# Side-chain preferences of a nanobody against a Prevotellaceae tetratricopeptide repeat protein

The nanobody (VHH) covered a largely helical surface of its target, a tetratricopeptide repeat protein from Prevotellaceae, where hydrophobic side chains lay among charged residues and short loops. All structures and binding effects described here were computed rather than measured.

Target sequence: MKLFRNLFRKKERKEPEVTVAEHERPIFEGQEAATEESAQTAESSDSLLDTFNRLQQQADKSPEDTDLLLRMAEIAYQLKDYVAMQDACEKAIVVDNRLLRAYHLYAQACSAQHDTINAIAMSTKAIMLLEEQDTAYPSAAELYRLRGQQLMLVGDKAGAETDMKKMLQLDSSAARQVSGDFEAEGRD

Starting nanobody: QVQLQESGGGLVQAGGSLRLSCAASGRTSNIDIMGWYRQAPGKERELVATIFDNGYTVYADSVRGRFTIARDNAKNTVYLQMNSLNPEDTAVYYCNAQNTLIIGGSGPTYWGQGTQVTVSS

Predicted starting complex, target first:
């Protein structure tokens, strides 16, 4: 009986993670950033890392600046450094535990690491705040899409369909994408 | 740190009902998620149902409408009411609890020892 507890103890991610050699990450130069405002220029890994390090230095001096911490998380996402992304989100949540965007970014990091249950947990907290605060959130459709995709992965098709319907109500451009992507990604 | 004590498993005829309970003890103040997974012989462990501290629930499609998860946050106890049981529900059922806000990665996940549920034809 105790063996099952041990099977699910923390799994060390091991490996010496991150001794980053910056010249080994030039990939961003050949790829457009996927933001609608900026279709022209993808920043290189070196430039993104420099930006992150500058923001980190600023955050060390102003640890309660949640906007700064969220910017760091966004840059960490582009760097595919999901541990740094989660760390920045966690610090922001410690400062303000009602900060919707921090939970949303945390859920994105969980999803990218295939941590499906925590992606659902964090996106659910973000959705609660969204509905509670009754304010516009530009990424609301993406938030429901994220949870819906994660719900499909755990076999909650009904929950996934509810979230996908909500996404369609909120974002017409996502509606075009959903009919194609959902059929390709929504495997049970 | 956190210990999960399961109860309520056993043998039941098809069409019958069982209620599983899982009480969490120890440092439980940050447990956000509690739930149930099951593993039948020769199969991978699968989600049955989870419940969040705010009451949001997730159910596998195979149990939706038949199973109900409920949580008593004051007692840190989760319940699984299983109705209309069929032989395909036969498995070891594991309680699960998680803390999602741990610095430095995924929060710790805690598992119970498992309780056998057997549904006879």
């Amino acid at each position: 009986m105790k063996l099952f507890r041990n099977l699910f103890r923390k799994k060390e991610r091991k490996e010496p993670e991150v001794t980053v050699a910056e010249h080994e990450r030039p990939i961003f130069e050949g790829q457009e950033a996927a933001t609608e405002e900026s279709a022209q220029t993808a920043e290189s890994s070196d430039s993104l890392l420099d930006t992150f390090n500058r923001l980190q230095q600023q955050a060390d001096k102003s640890p309660e600046d949640t906007d700064l911490l969220l910017r760091m998380a966004e840059i960490a996402y582009q760097l595919k450094d999901y541990v740094a992304m989660q760390d920045a989100c966690e610090k922001a949540i410690v400062v303000d535990n009602r900060l919707l965007r921090a939970y949303h970014l945390y859920a994105q990091a969980c999803s990218a690491q295939h941590d499906t249950i925590n992606a659902i947990a964090m996106s659910t907290k973000a959705i609660m705040l969204l509905e509670e605060q009754d304010t516009a959130y530009p990424s609301a459709a993406e938030l429901y899409r994220l949870r819906g995709q994660q719900l499909m992965l755990v076999g909650d098709k009904a929950g996934a369909e509810t979230d996908m319907k909500k996404m369609l109500q909120l974002d017409s451009s996502a509606a075009r994408q959903v009919s194609g992507d959902f059929e390709a990604e929504g495997r049970d | 740190q956190v210990q999960l004590q399961e109860s309520g498993g056993g043998l039941v005829q098809a069409g019958g009902s069982l209620r599983l309970s899982c009480a969490a003890s120890g440092r439980t103040s940050n447990i956000d998620i509690m739930g149930w997974y099951r593993q039948a012989p020769g199969k991978e462990r699968e989600l049955v149902a989870t419940i969040f501290d705010n009451g949001y629930t997730v159910y596998a499609d195979s149990v939706r409408g038949r199973f109900t998860i409920a949580r008593d946050n004051a007692k840190n106890t989760v319940y699984l009411q299983m109705n209309s049981l069929n032989p395909e529900d036969t498995a070891v059922y594991y309680c699960n609890a998680q803390n999602t806000l741990i610095i430095g990665g995924s929060g710790p996940t805690y598992w119970g020892q498992g309780t056998q549920v057997t549904v006879s034809s």

Numbering runs sequentially along each chain, not by an antibody scheme, and residues are the binder's unless assigned to the target. Each variant was compared with the working design, the best obtained up to that point, and its substitutions were carried forward only where stated.

## The helical face and its polar rim

After p.Tyr56Leu + p.Ile103Val, the binder was predicted to hold the target far more loosely than the starting design did. Tyr56 in CDR2 had rested against the target's Thr124 and Arg147, whereas Ile103 in CDR3 only grazed the target's Glu90. No reliable pose emerged. Leucine lacks a flat ring to lay against arginine, a plausible but unisolated cause.

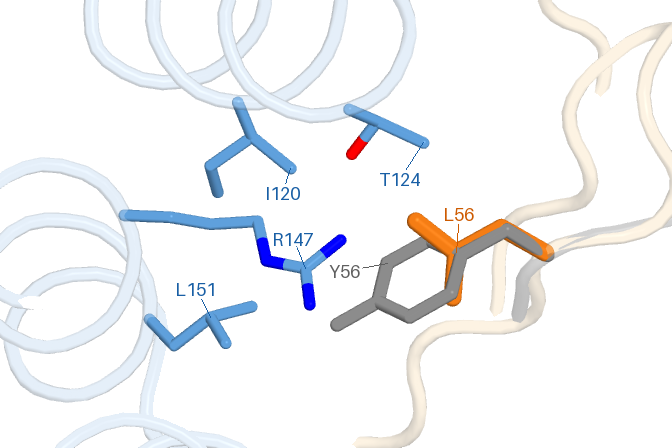
p.Tyr56Leu laid onto the earlier pose, with the old side chain gray, the new one orange, and target Ile120, Thr124, Arg147 and Leu151 blue. In every panel, a dashed line is a polar contact in that particular model; the description keeps to bonds found in a majority of the models.

The substitutions p.Asn30Asp + p.Gln98Arg improved predicted engagement and gave a new working design. Position 30 in CDR1 made no lasting contact either way. In CDR3, Gln98 had merely brushed the target's Ile117 and Asn118. In a shifted pose, Arg98 packed against the first, hydrogen-bonded to the second and formed a salt bridge with the target's Asp115. A long, positive side chain seemed to suit this acidic rim, although it was not tested alone.

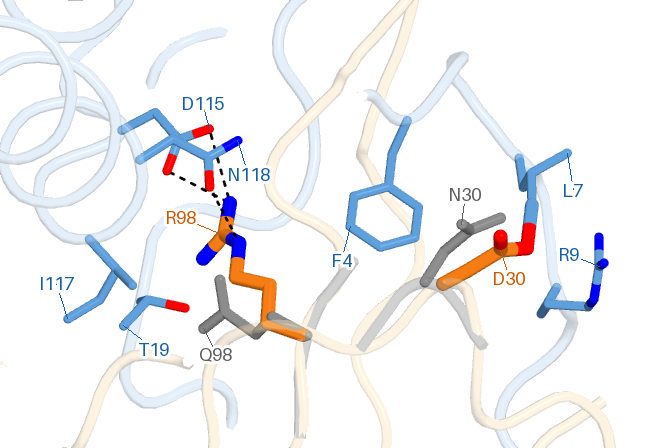
p.Gln98Arg and p.Asn30Asp, with the old binder laid onto the new pose and target residues including Asp115, Ile117 and Asn118.

In the model, p.Asp32Trp + p.Asp53Tyr + p.Ser106Asn seemed to hurt binding. Asp32 in CDR1 had paired with the target's Lys125, while the uncharged tryptophan scarcely reached the target's Ala121. Positions 53 and 106 had no steady partner before or after. As the pose moved, Phe52 gained the target's Thr124 but Arg98 lost its hydrogen bond, and the polar losses may have outweighed the gain.

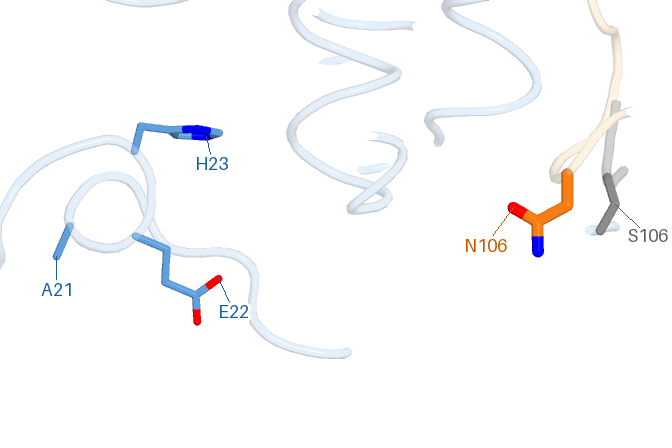
p.Ser106Asn with target Ala21, Glu22 and His23.

## CDR2 and its neighbouring loops

With p.Tyr56Gln + p.Leu101Lys in place, predicted binding was far weaker than for the working design, and no pose could be trusted. Glutamine removed the ring from the target's Thr124 and Arg147, and lysine put a charge where Leu101 in CDR3 had packed against the target's Tyr106. Either loss of nonpolar surface could have been responsible.

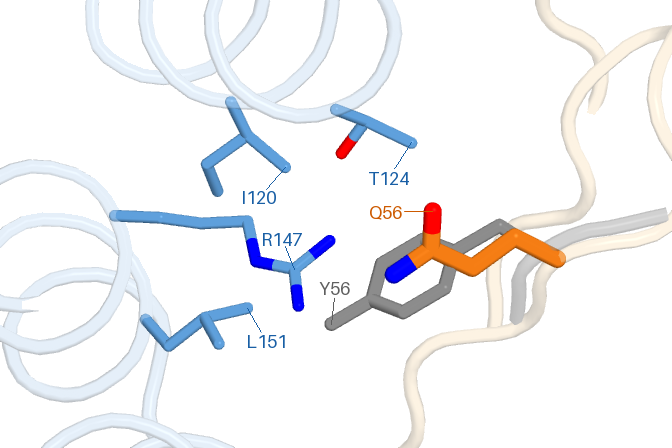
p.Tyr56Gln laid onto the earlier pose, with target Ile120, Thr124, Arg147 and Leu151.

Computed binding by the p.Asp30Leu + p.Tyr56Glu variant trailed that of the working design by a wide margin, again without a dependable pose. Asp30 had no steady contact to lose, so suspicion fell on position 56. Glutamate might have paired with the target's Arg147, but charge complementarity apparently could not replace aromatic packing.

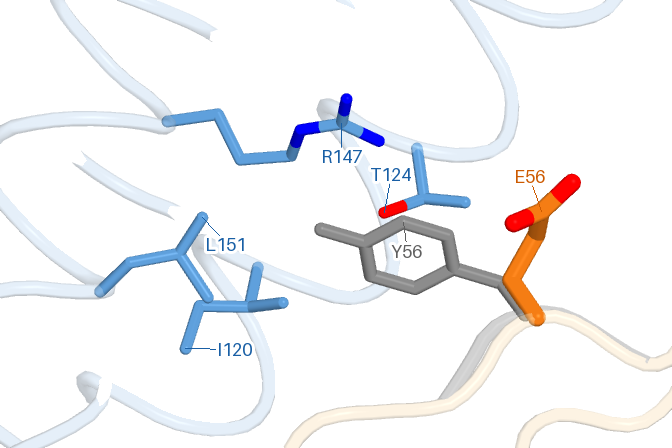
p.Tyr56Glu laid onto the earlier pose, with target Ile120, Thr124, Arg147 and Leu151.

The p.Phe52Trp + p.Asn54Tyr + p.Leu101Trp variant, modelled with the target, was seemingly a much weaker binder and found no convincing placement. Phe52 had lain on the target's Ile120 and Ala121, Asn54 on its Met128 and Leu101 on its Tyr106. Enlarging all three may have crowded surfaces that already fitted closely.

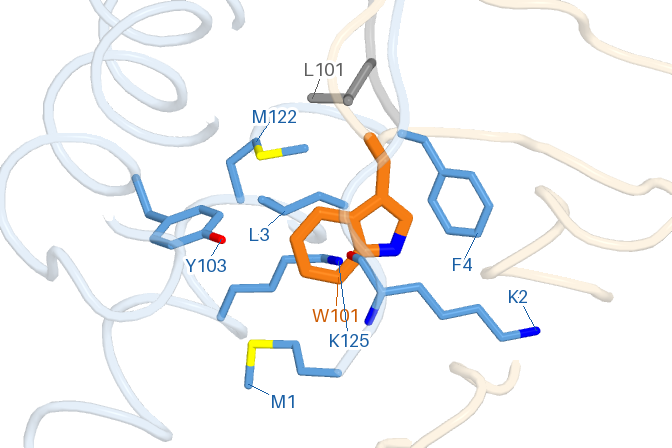
p.Leu101Trp laid onto the earlier pose, with target residues including Tyr103, Met122 and Lys125.

After p.Arg27Lys + p.Phe52Val + p.Tyr59His, the predicted hold was looser than that of the working design. Position 27 in CDR1 stayed out of steady contact, and His59 in CDR2 kept the backbone hydrogen bond to the target's Asp156. The shorter Val52 retained the target's Ala121 but lost its Ile120. Ile103 reached the target's Asp87 in the shifted pose, which presumably did not repay the lost hydrophobic cover.

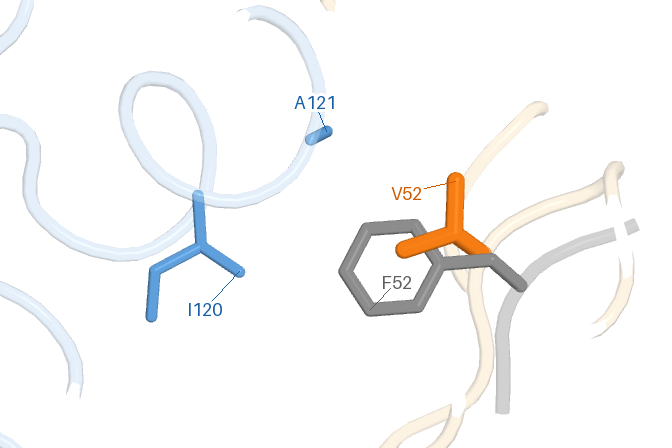
p.Phe52Val with target Ile120 and Ala121.

## Around the target's Asp115 and Asp156 loops

The combination p.Asn54Trp + p.Arg98Thr + p.Leu101Glu sharply reduced predicted engagement and left the pose unresolved. It added bulk beside the target's Met128, removed the charge that paired with its Asp115, and placed an acid where leucine had met its Tyr106. The damage could not be assigned to any one change.

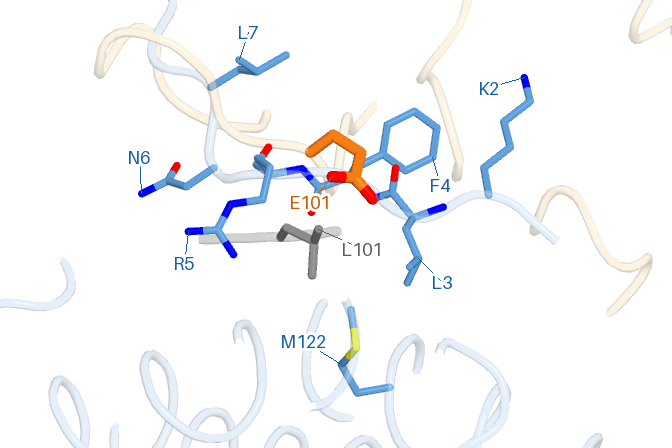
p.Leu101Glu laid onto the earlier pose, with target residues including Phe4, Arg5 and Met122.

In the model, p.Asp53Trp + p.Arg98His appeared neutral for binding. The pose shifted, and His98 packed against and hydrogen-bonded to the target's Asn118 but gave up arginine's contacts with its Asp115 and Ile117. Trp53 in CDR2 spread over the target's Ala121, Lys125 and Met128, where aspartate had made no steady contact. New packing may have offset the lost salt bridge.

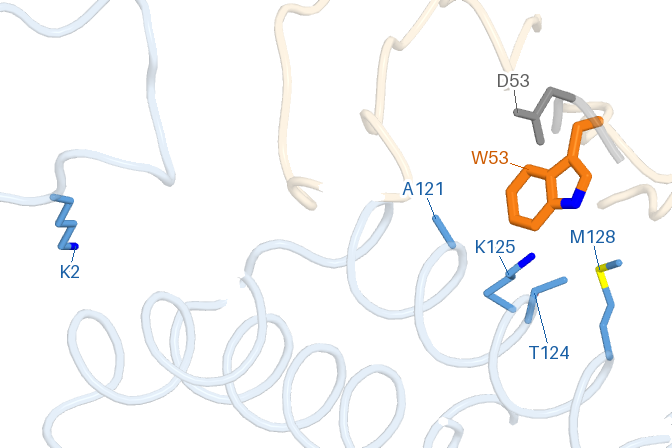
p.Asp53Trp with target residues including Ala121, Lys125 and Met128.

With p.Ile31Val + p.Val58Leu in place, binding was predicted to be much weaker, and no credible pose remained. Ile31 in CDR1 had no steady target partner, whereas Val58 in CDR2 sat against the target's Leu151 and Asp156. Leucine is longer and branches further from the backbone, so it may have fitted poorly there, though an indirect effect of Val31 was not excluded.

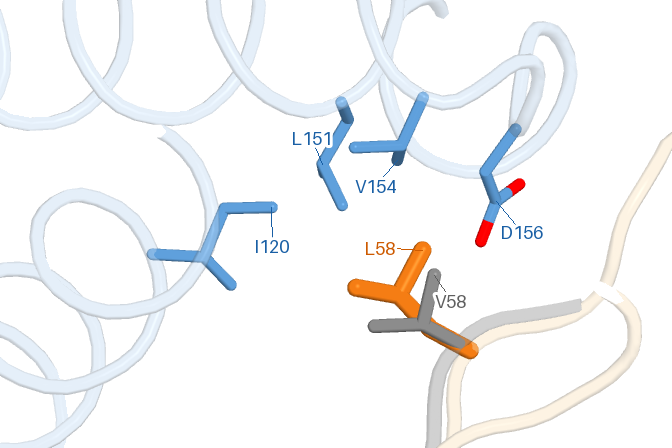
p.Val58Leu laid onto the earlier pose, with target Ile120, Leu151, Val154 and Asp156.

Predicted binding by the p.Arg98Asn + p.Gly105Gln variant fell behind that of the working design. In an altered pose, Asn98 kept the hydrogen bond to the target's Asn118 but lost its Asp115 and Ile117, as expected of a short, neutral side chain. Position 105 in CDR3, previously unengaged, gained a backbone hydrogen bond to the target's Glu90, apparently too little to compensate.

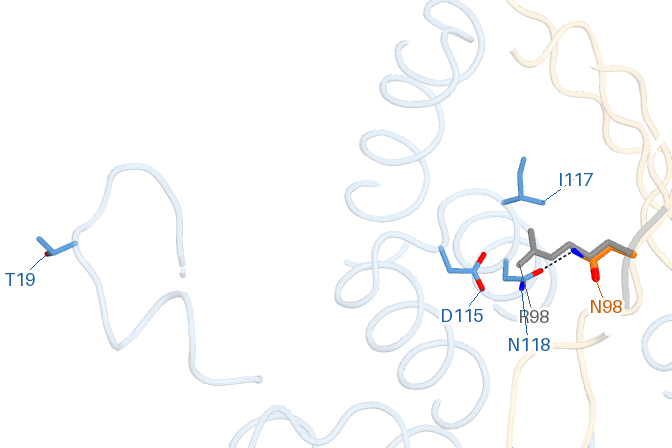
p.Arg98Asn with target residues including Asp115, Ile117 and Asn118.

## CDR3 and the adjoining helical surface

The modelled p.Arg27Leu + p.Thr100Val + p.Ile102Arg variant was seemingly a stronger binder and became the working design. Position 27 remained unengaged. In CDR3, Val100 kept threonine's packing on the target's Met122 and added its Asn118. Ile102 had only skimmed the target's Glu90 and Tyr106, whereas Arg102 made a backbone hydrogen bond to that glutamate and brought positive charge near it. The accompanying shift put Phe52 against the target's Thr124 and broke the Asp32 salt bridge, which thus appeared dispensable.

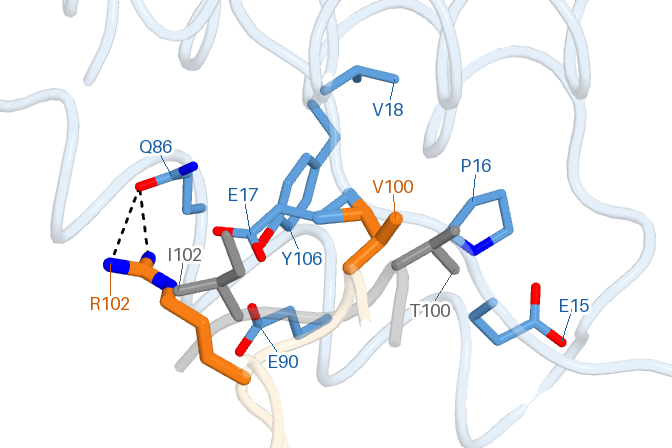
p.Thr100Val and p.Ile102Arg with target residues including Gln86, Glu90 and Tyr106.

After p.Asn54Thr alone, the binder was predicted to hold on more tightly, and this variant became the working design. Threonine kept asparagine's contact with the target's Met128 and added its Thr124, suggesting that a compact side chain with a methyl group suited the spot. Elsewhere, Ile33, Tyr56 and Arg102 gained packing on the target's Ile117, Ile120 and Glu90, respectively, while Phe52 and Leu101 lost its Thr124 and Met122, respectively.

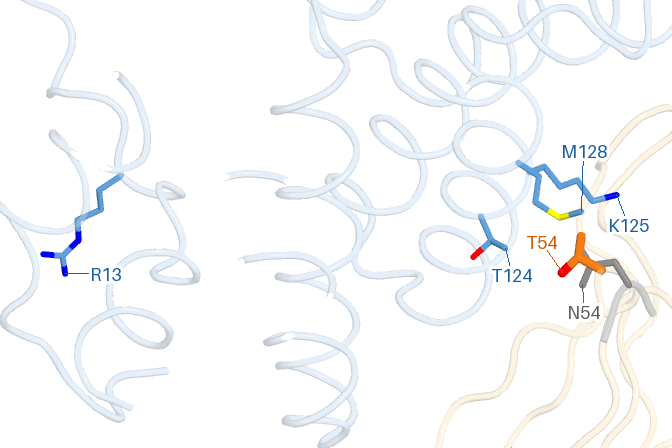
p.Asn54Thr with target residues including Thr124, Lys125 and Met128.

Together, p.Tyr56Trp + p.Arg98Lys reduced computed engagement. Trp56 preserved contact with the target's Thr124, Arg147 and Leu151 but lost its Ile120. Lys98, although still positive, exchanged the target's Asp115 and Ile117 for a hydrogen bond to its Asn118. The pose moved, and Asp30 gained packing and a salt bridge with the target's Arg5. Shape may therefore have mattered beyond aromaticity or charge, at one position or both.

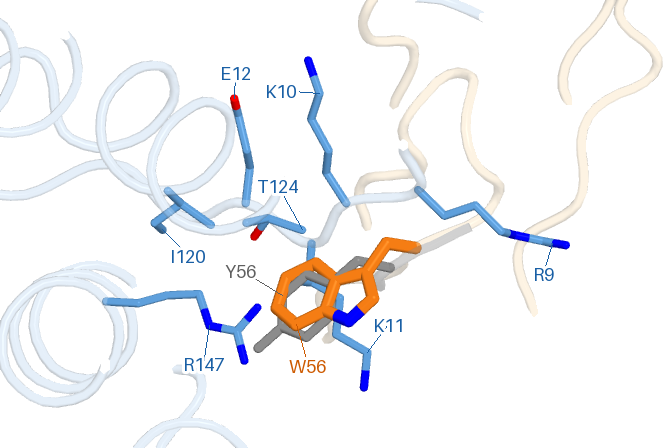
p.Tyr56Trp with target residues including Ile120, Thr124 and Arg147.

The reversion p.Val100Thr seemed to leave predicted binding about the same. Valine had packed against the target's Tyr106, Asn118 and Met122, with a backbone hydrogen bond to that tyrosine. In a shifted pose, the similarly shaped threonine lost the packing but made backbone hydrogen bonds to both the tyrosine and the asparagine, perhaps an even exchange.

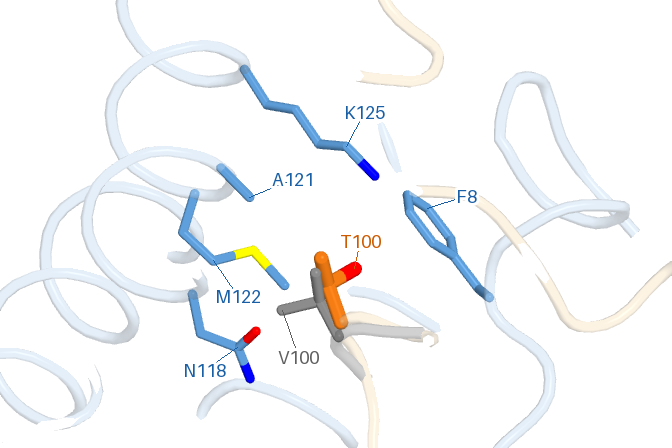
p.Val100Thr, with the old binder laid onto the new pose and target residues including Asn118, Ala121 and Met122.

With the reversion p.Leu27Arg in place, predicted binding was about equal to that of the working design. Neither side chain touched the target steadily, although the pose shifted and Arg102 lost its packing on the target's Glu90. The neutral reversions at 27 and 100 pointed indirectly to Arg102 as the source of the earlier three-substitution gain.

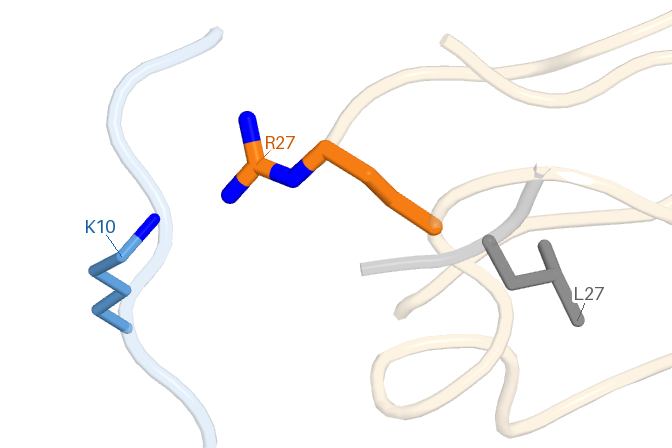
p.Leu27Arg, with the old binder laid onto the new pose and target Lys10.

## What the target wants from a binder

The best design carried p.Arg27Leu + p.Asn30Asp + p.Asn54Thr + p.Gln98Arg + p.Thr100Val + p.Ile102Arg. It was predicted to bind far better than the starting nanobody, with a confidently modelled interface.

Final nanobody: QVQLQESGGGLVQAGGSLRLSCAASGLTSDIDIMGWYRQAPGKERELVATIFDTGYTVYADSVRGRFTIARDNAKNTVYLQMNSLNPEDTAVYYCNARNVLRIGGSGPTYWGQGTQVTVSS

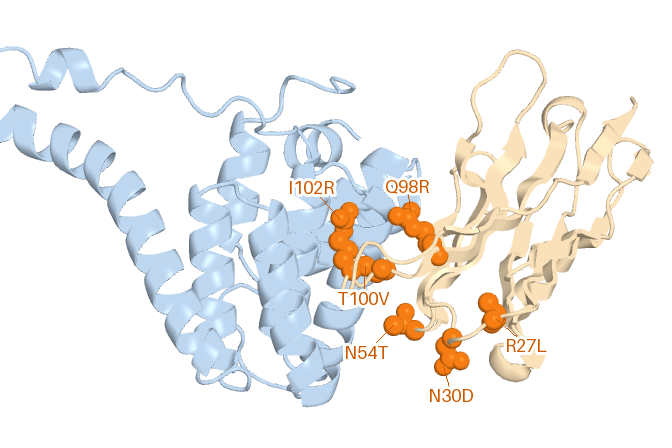
The whole final complex, with the target pale blue, the binder pale orange and side chains that differ from the start as orange spheres.

The predictions favored a closely fitted CDR2. Phe52 covered the target's Ile117, Ile120 and Ala121, the compact Thr54 its Thr124 and Met128, Tyr56 its Ile120, Thr124, Arg147 and Leu151, and Val58 its Leu151 and Asp156. Beside them, the Tyr59 backbone and framework Arg64 engaged that same aspartate.

In CDR3, the models favored arginine at 98 for the target's Asp115 and Ile117, a small branched residue at 100, leucine at 101 against its Ile93 and Tyr106, and probably arginine at 102 beside its Gln86 and Glu90. Position 27 accepted either leucine or arginine.

The predictions argued against replacing Tyr56, resizing Phe52, lengthening Val58, placing large aromatics at 54, adding charge or bulk at 101, and giving up Arg98 without new packing elsewhere. Each of these cautions came from combined substitutions, so they were less certain than the modelled preference for Thr54.